Our target is molybdopterin converting factor, subunit 1, from Bacillota.

Target sequence: MKIEVRLFAYFREGRDKKYFMEINKENITSRHILEELNIKVEEVAILLINGRDGKVDTLLKDGDVLSLFPPVGGG

Starting antibody Fv: VH: QVQLVQSGAEVKKPGASVKVSCKASGYTFTDYRMHWVRQAPGQGLEWMGYINLILGLIKYNEKFKGKATMTSDTSASTAYMELSSLRSDDTAVYYCARSLSYTTGMGYWGQGTTVTVSS VL: DIVMTQSPSTLSASVGDRVTITCKASQSIRKYLAWYQQKPGKAPKLLISDASKLQSGVPSRFSGSGSGTEFTLTISSLQPDDFATYFCQQLFYAPSTFGQGTKLEIK

This is the structural model for those sequences.
């Protein structure tokens, strides 16, 4: 399957704004993508799958677009 | 108990290649990342990259792209790293190491494989 | 690449001493830092993850602290088994990078 991943705000620090991942495995969730990007689930304020609120453990499909936003504001 | 057992020491001439193996046991091979780390004589540790066996993805340190090729054989629970076009400055101990799913360090290491490149 | 600078490079100490090793990152790595112990001829051993999380089987005399750019590894009462080289590793930016090491020697 092919997944597009979009990162926002400080998730871009040390990372690209956008990734295209070609994954030759089944039963892949946003949790697996977060682990690959070294982003803790707790750091994600907004998780969108194809522009809609998604759950971290929902199975991803070929062509899905995952958008990841951290909390906004000062530390 | 988790074990990572690497192939034996290698002595190579410049221009040759070498393939180092890392056989895993005591855990589900495809649930973790396998990293490769080198240590040149008298020097520190240098991260070469990993295979994410959950996703089937590979990430290289850009410094080692074209030098190192990382592969795996899941039926044998074995990771491989091949070094091509060897030079004397590729002389080092090469380690495989397993990391947990989250941003933790590498909790289990192979014993290391010494690769010596000399004319 | 993120430069990890350890200090001191060499530390001489006696059994029973409290020792502190520092690691400074060239940019904030938040808490994505690990500490390793390495003895001659052996692979590194993970001591601490996430800057302060002690690994299973590691003695409680080891502790880690810090966030952002400055981190410390502390051994509260040095034991003979603790004479080794210690490395920090940042896990936030690609490529992951290690400090140059701190050799802890018996005085």
């Amino acid at each position: 399957m092919k997944i597009e991943v979009r990162l926002f705000a400080y998730f871009r620090e040390g990372r690209d704004k956008k990734y295209f991942m070609e994954i030759n495995k089944e039963n892949i969730t946003s949790r697996h993508i977060l682990e690959e990007l070294n982003i803790k689930v707790e750091e994600v304020a907004i998780l969108l799958i194809n522009g809609r609120d998604g759950k971290v453990d929902t199975l991803l499909k070929d062509g899905d677009v995952l958008s990841l936003f951290p909390p906004v504001g000062g530390g | 108990q988790v074990q990572l057992v690497q192939s034996g020491a290698e002595v190579k001439k410049p221009g040759a290649s070498v393939k180092v193996s890392c056989k895993a046991s005591g855990y589900t091979f495809t649930d973790y990342r396998m990293h490769w780390v080198r240590q040149a004589p008298g020097q520190g540790l240098e991260w070469m990259g990993y295979i994410n066996l959950i996703l089937g993805l590979i990430k290289y340190n850009e410094k080692f792209k074209g030098k190192a090729t990382m592969t795996s054989d899941t039926s044998a629970s074995t990771a491989y790293m091949e070094l091509s076009s060897l030079r004397s400055d590729d002389t080092a101990v090469y380690y495989c190491a397993r990391s947990l799913s989250y941003t933790t360090g590498m909790g289990y290491w192979g014993q290391g494989t010494t690769v010596t490149v000399s004319s | 690449d993120i430069v990890m600078t350890q200090s001191p490079s060499t530390l001489s100490a006696s059994v029973g001493d409290r020792v502190t090793i520092t690691c400074k990152a060239s940019q904030s790595i938040r808490k994505y830092l690990a500490w390793y112990q390495q003895k001659p001829g052996k692979a590194p051993k993970l001591l601490i993850s996430d800057a302060s999380k002690l690994q299973s089987g590691v003695p409680s005399r080891f502790s880690g602290s810090g966030s952002g750019t400055e981190f410390t590894l502390t051994i509260s009462s040095l034991q003979p088994d603790d004479f080794a080289t210690y490395f920090c590793q940042q896990l936030f930016y690609a490529p992951s990078t290690f400090g140059q090491g701190t050799k802890l020697e018996i005085k």

All the structures and binding outcomes here are computed predictions, and none is measured.

## Mutant 1: L:L91D

We begin with L:L91D, where H: and L: mark the antibody's heavy and light chains, target residues go unprefixed, and each chain is numbered sequentially. This CDR-L3 leucine hydrogen-bonds to N38 through its backbone. When aspartate is introduced, predicted binding improves.

The backbone bond stays, and both the new side chain and H:R33 now hydrogen-bond to N38. Satisfying that amide probably outweighs the salt bridges lost elsewhere. This mutant becomes the reference, the best design so far, on which we build.

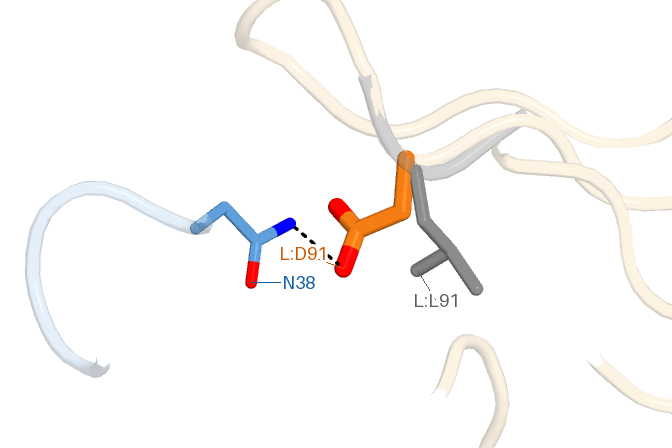
L:L91D beside N38, with the old side chain gray, the new one orange and the target blue. Dashes in these pictures mark polar contacts in a single prediction; a bond that most other predictions lack is treated as absent in the text.

## Mutant 2: H:I54E

In CDR-H2, H:I54 rests against the target histidine H32. By the model's reckoning, the H:I54E mutant is a weaker binder than the reference. Glutamate keeps that contact and adds a hydrogen bond to H32, but it also sits near E35. Repulsion between the acids likely costs more than the bond returns.

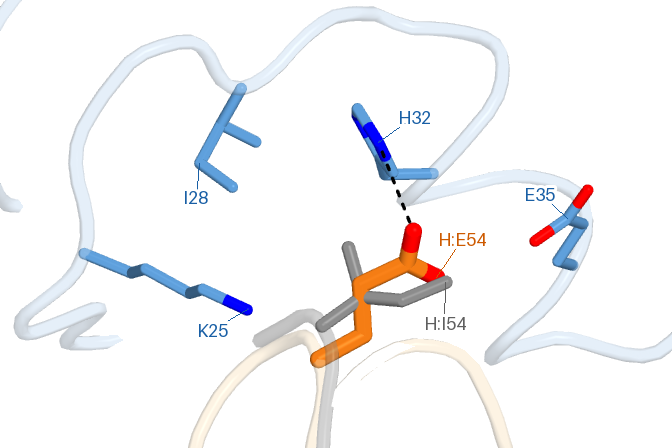
H:I54E with target residues K25, I28, H32 and E35.

## Mutant 3: H:T104H

H:T104, in CDR-H3, only grazes K40. Against the target, H:T104H is predicted to perform on par with the reference. The larger ring lies against N38 and K40, but the extra contact brings no evident benefit, so we keep threonine.

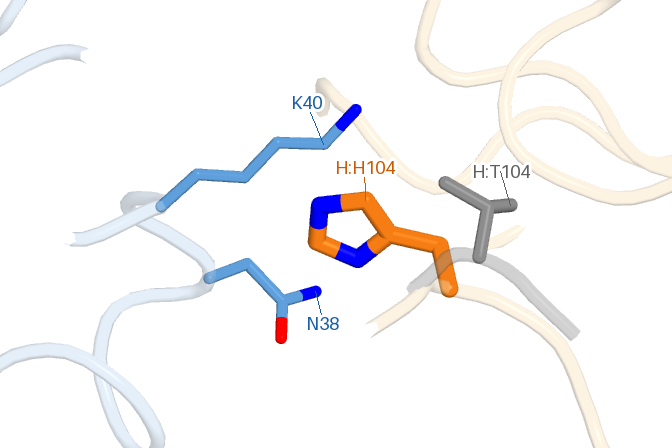
H:T104H with target residues N38 and K40.

## Mutant 4: H:Y102N

In the same loop, H:Y102 leans on R31 and E35. Notice that H:Y102N is expected to strengthen the complex greatly.

Asparagine settles against K40 and V41 and hydrogen-bonds to E42 and the V41 backbone, while its own backbone bonds to E35. A short amide seems to reach polar groups that the bulky ring leaves unused. We carry this forward as the reference.

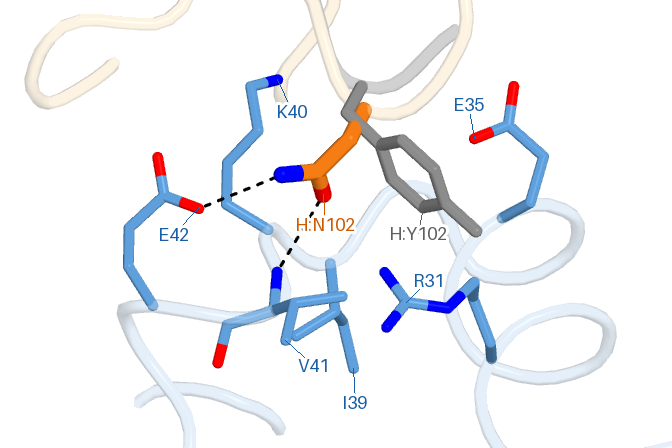
H:Y102N among target residues R31, E35, K40, V41 and E42.

## Mutant 5: H:G56R

Back in CDR-H2, H:G56 makes only glancing contact with K25. Carrying H:G56R, the antibody is predicted to bind worse than the reference. Arginine does gain a hydrogen bond to the N24 backbone, but bringing a positive charge toward K25 may outweigh it.

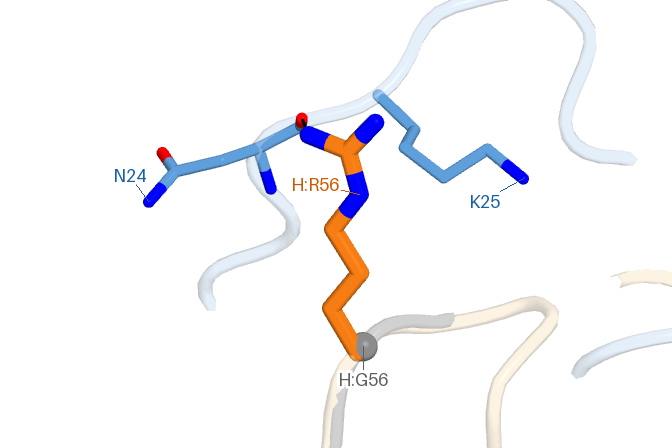
H:G56R with target residues N24 and K25.

## Mutant 6: H:L53F

Nearby, H:L53 also scarcely reaches K25. Here H:L53F keeps modelled binding steady. Phenylalanine makes no more contact than leucine, which suggests that this side chain lies outside the working interface. Leucine stays.

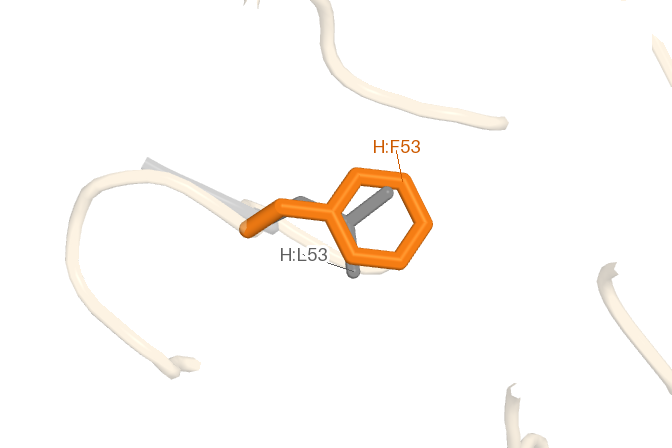
H:L53F, with no target residue close enough to draw.

## Mutant 7: L:R30L

Over in CDR-L1, L:R30 lies against Y10, hydrogen-bonds to it and forms a salt bridge with E43. When L:R30L is introduced into the reference, predicted binding declines. Leucine still touches Y10 but can supply neither polar interaction, so arginine's charged tip appears to be what matters.

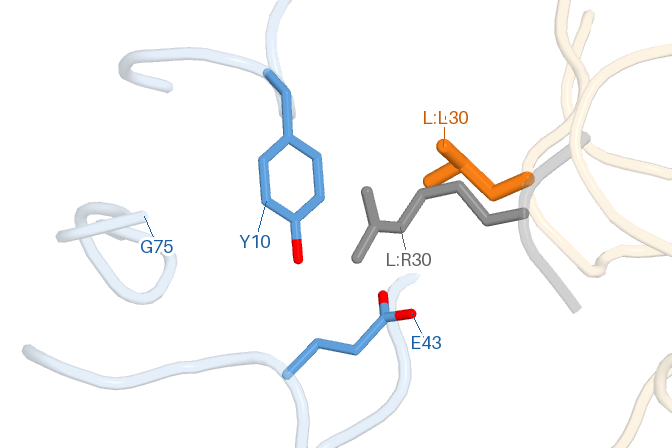
L:R30L with target residues Y10, E43 and G75.

## Mutant 8: L:Y32N

In the same loop, L:Y32 lies across K40 and E43, hydrogen-bonding to the K40 backbone and to E43. By the model's reckoning, L:Y32N makes a far weaker binder than the reference.

Asparagine merely brushes N38 and K40. Neighbouring contacts suffer too, as H:N102 loses its bond to E35 and L:D91 its side-chain bond to N38. The amide is probably too short to stand in for tyrosine.

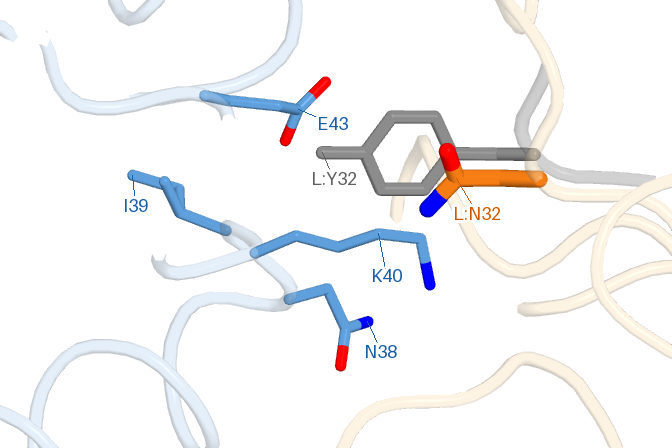
L:Y32N with target residues N38, I39, K40 and E43.

## Mutant 9: H:G56N

We return to H:G56, on the fringe of K25. Against the target, H:G56N is computed to perform about as well as the reference. Asparagine rests against K25, and the backbones of H:L53 and H:I54 gain hydrogen bonds to that lysine. A neutral side chain seems tolerated, but the added contacts yield no clear gain, and glycine stays.

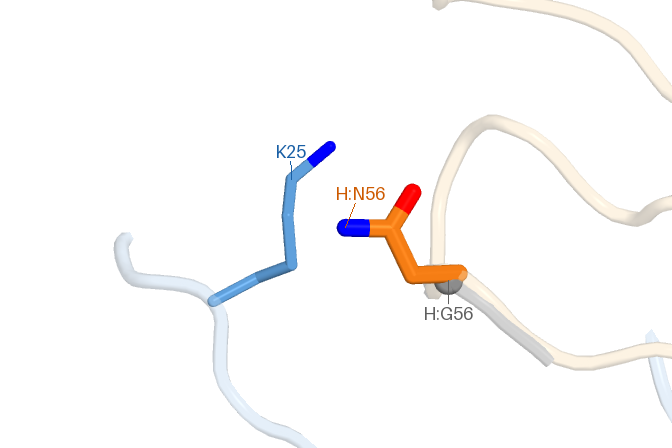
H:G56N beside target residue K25.

## Mutant 10: H:G56K

Now that same glycine near K25 becomes lysine. H:G56K is expected to weaken the complex. The new side chain hardly reaches N24, and the hydrogen bonds from H:R33 to N38 and from L:R30 to Y10 disappear. With arginine and lysine both unfavorable and asparagine tolerated, positive charge near K25 is the likely problem.

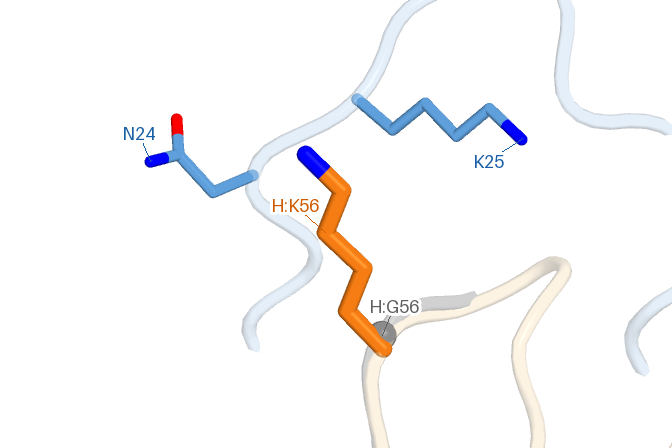
H:G56K with target residues N24 and K25.

## Mutant 11: H:T104H

We meet H:T104H again, but the reference now contains H:N102, and its H:T104 hydrogen-bonds to K40. Carrying the histidine, the antibody is predicted to bind worse.

The ring again contacts N38 and K40, but threonine's bond is gone, and H:N102 and L:Y32 no longer nestle against K40. A previously harmless substitution apparently now has an arrangement to disturb.

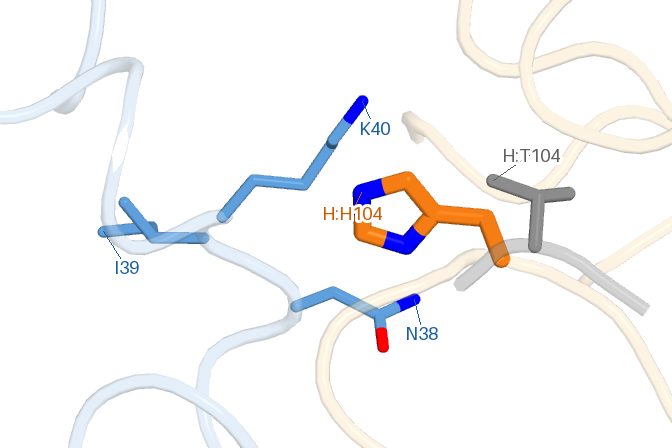
H:T104H with target residues N38, I39 and K40.

## Mutant 12: L:F92W

In CDR-L3, L:F92 rests against E13. Here L:F92W raises predicted binding.

Tryptophan spreads across Y10, E13, R15 and I39, hydrogen-bonding to E13 through its side chain and to R15 through its backbone. The indole probably suits this site because it offers both a broader surface and a donor that phenylalanine lacks. This is our new reference.

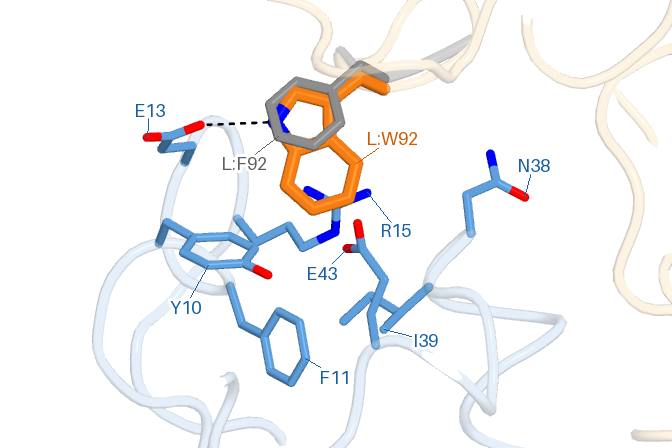
L:F92W among target residues Y10, E13, R15 and I39.

## Mutant 13: H:N102Y

H:N102Y restores the starting tyrosine in CDR-H3, where asparagine engages E35, K40, V41 and E42. When it enters the reference, computed binding declines. Tyrosine leans on R31, and asparagine's hydrogen bonds vanish, supporting the idea that this position contributes through a close polar fit.

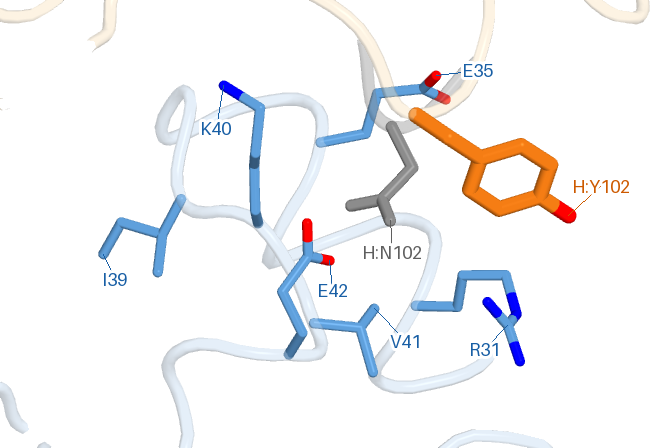
H:N102Y among target residues R31, E35, K40, V41 and E42.

## Mutant 14: L:Y32R

L:Y32 now covers I39, K40 and E43, still bonding to the K40 backbone and to E43. By the model's reckoning, the L:Y32R mutant is a weaker binder than the reference.

You might expect a salt bridge with E43, but arginine instead lies against N38 and bonds to its backbone. Like asparagine, it seems unable to reproduce the fit of tyrosine's ring and hydroxyl.

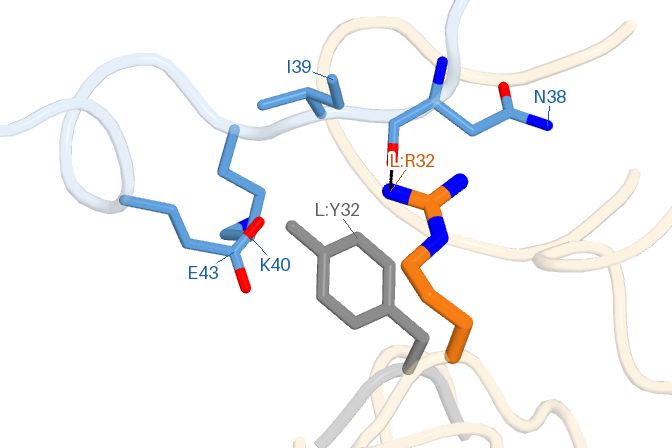
L:Y32R with target residues N38, I39, K40 and E43.

## Mutant 15: L:W92L

L:W92 spans Y10, E13, R15 and I39. Against the target, L:W92L is predicted to perform worse than the reference. Leucine only skims R15 and N38 and makes none of tryptophan's hydrogen bonds. Hydrophobic character alone appears insufficient here.

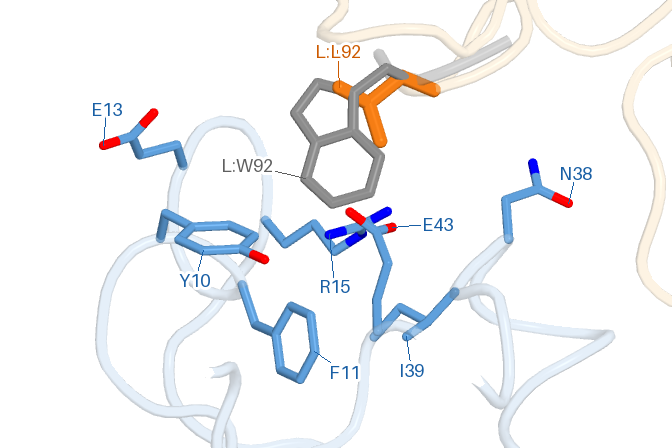
L:W92L among target residues Y10, E13, R15, N38 and I39.

## Mutant 16: H:N52D

In CDR-H2, H:N52 hydrogen-bonds to E36. Note that H:N52D is expected to weaken the complex. Aspartate has nearly the same shape, but the bond is lost and a negative charge now sits beside E36. Trading a donor for a repelling group is the likely cause.

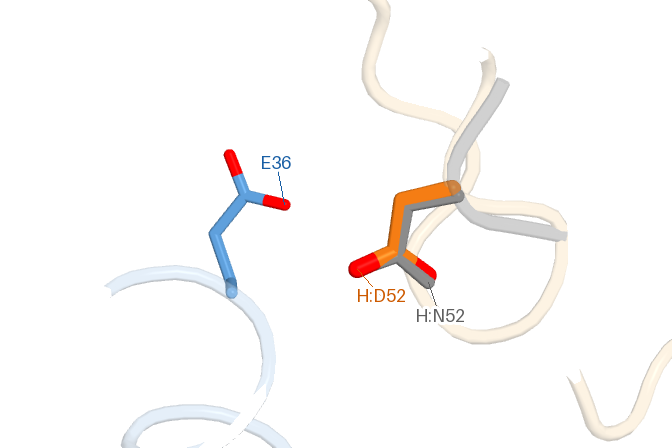
H:N52D beside target residue E36.

## Mutant 17: L:W92S

Next, serine replaces the tryptophan that covers Y10, E13, R15 and I39. Carrying L:W92S, the antibody is predicted to bind far worse than the reference. Of this residue's contacts, only the backbone bond to R15 survives, and elsewhere H:R33 loses its salt bridge with E35. Together with phenylalanine and leucine, serine suggests that this site rewards a large side chain.

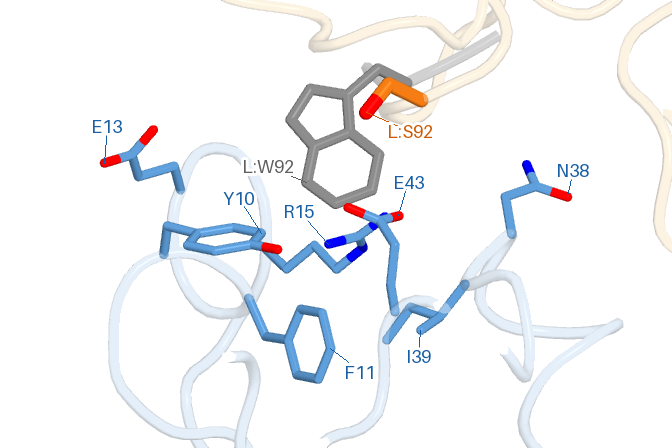
L:W92S among target residues Y10, E13, R15 and I39.

## Mutant 18: H:L55S

H:L55, in CDR-H2, nestles among I23, I28, H32, I33 and E36. Here H:L55S sharply lowers predicted binding. Serine hydrogen-bonds to E36 but gives up leucine's nonpolar contacts, and the interactions of H:R33 and H:Y50 shift. A small polar group probably cannot make up for leaving this isoleucine-rich patch uncovered.

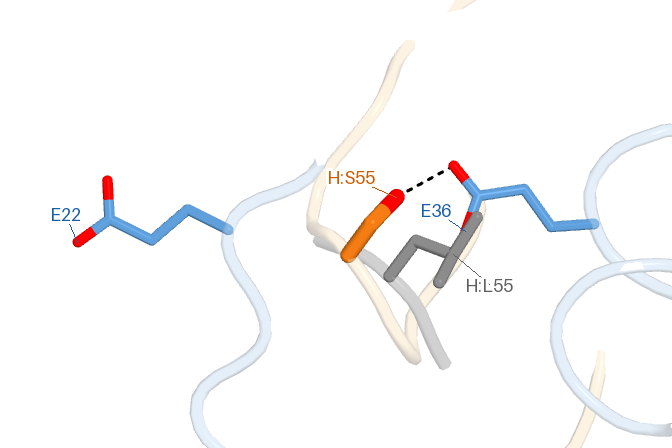
H:L55S with target residues E22 and E36, the old binder overlaid on the new pose.

## What this target wants

The best design overall is mutant 12, which carries L:L91D, H:Y102N and L:F92W. It is predicted to bind far better than the start, and its interface is modelled with confidence.

Final sequence: VH: QVQLVQSGAEVKKPGASVKVSCKASGYTFTDYRMHWVRQAPGQGLEWMGYINLILGLIKYNEKFKGKATMTSDTSASTAYMELSSLRSDDTAVYYCARSLSNTTGMGYWGQGTTVTVSS VL: DIVMTQSPSTLSASVGDRVTITCKASQSIRKYLAWYQQKPGKAPKLLISDASKLQSGVPSRFSGSGSGTEFTLTISSLQPDDFATYFCQQDWYAPSTFGQGTKLEIK

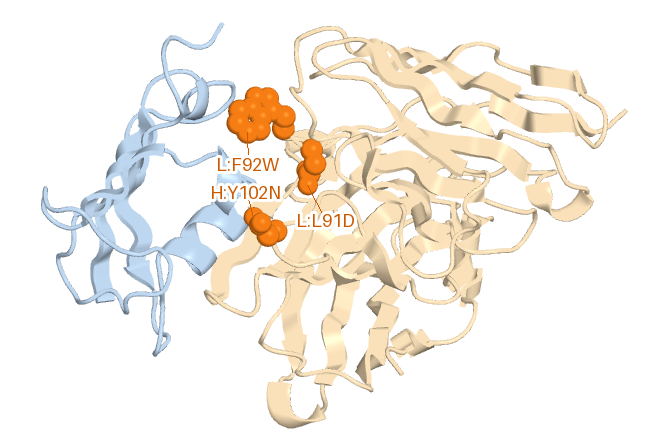
The final complex, with the target pale blue, the binder pale orange and side chains that differ from the start as orange spheres.

So what do the predictions favor? They favor substantial side chains where there is surface to cover: leucine at H:55 on the isoleucine patch, tyrosine at L:32 over K40 and E43, and tryptophan at L:92 across Y10, E13, R15 and I39. Small polar replacements at these positions bring the largest predicted losses.

Around those anchors, they favor well-matched polar partners: asparagine at H:102 for V41 and E42, aspartate at L:91 for N38, asparagine at H:52 for E36, arginine at L:30 for Y10 and E43, and, once H:N102 is present, threonine at H:104 for K40.

They disfavor acids at H:52 and H:54, beside E36 and E35, and positive charges at H:56, near K25. An added hydrogen bond does not appear to pay for bringing like charges together.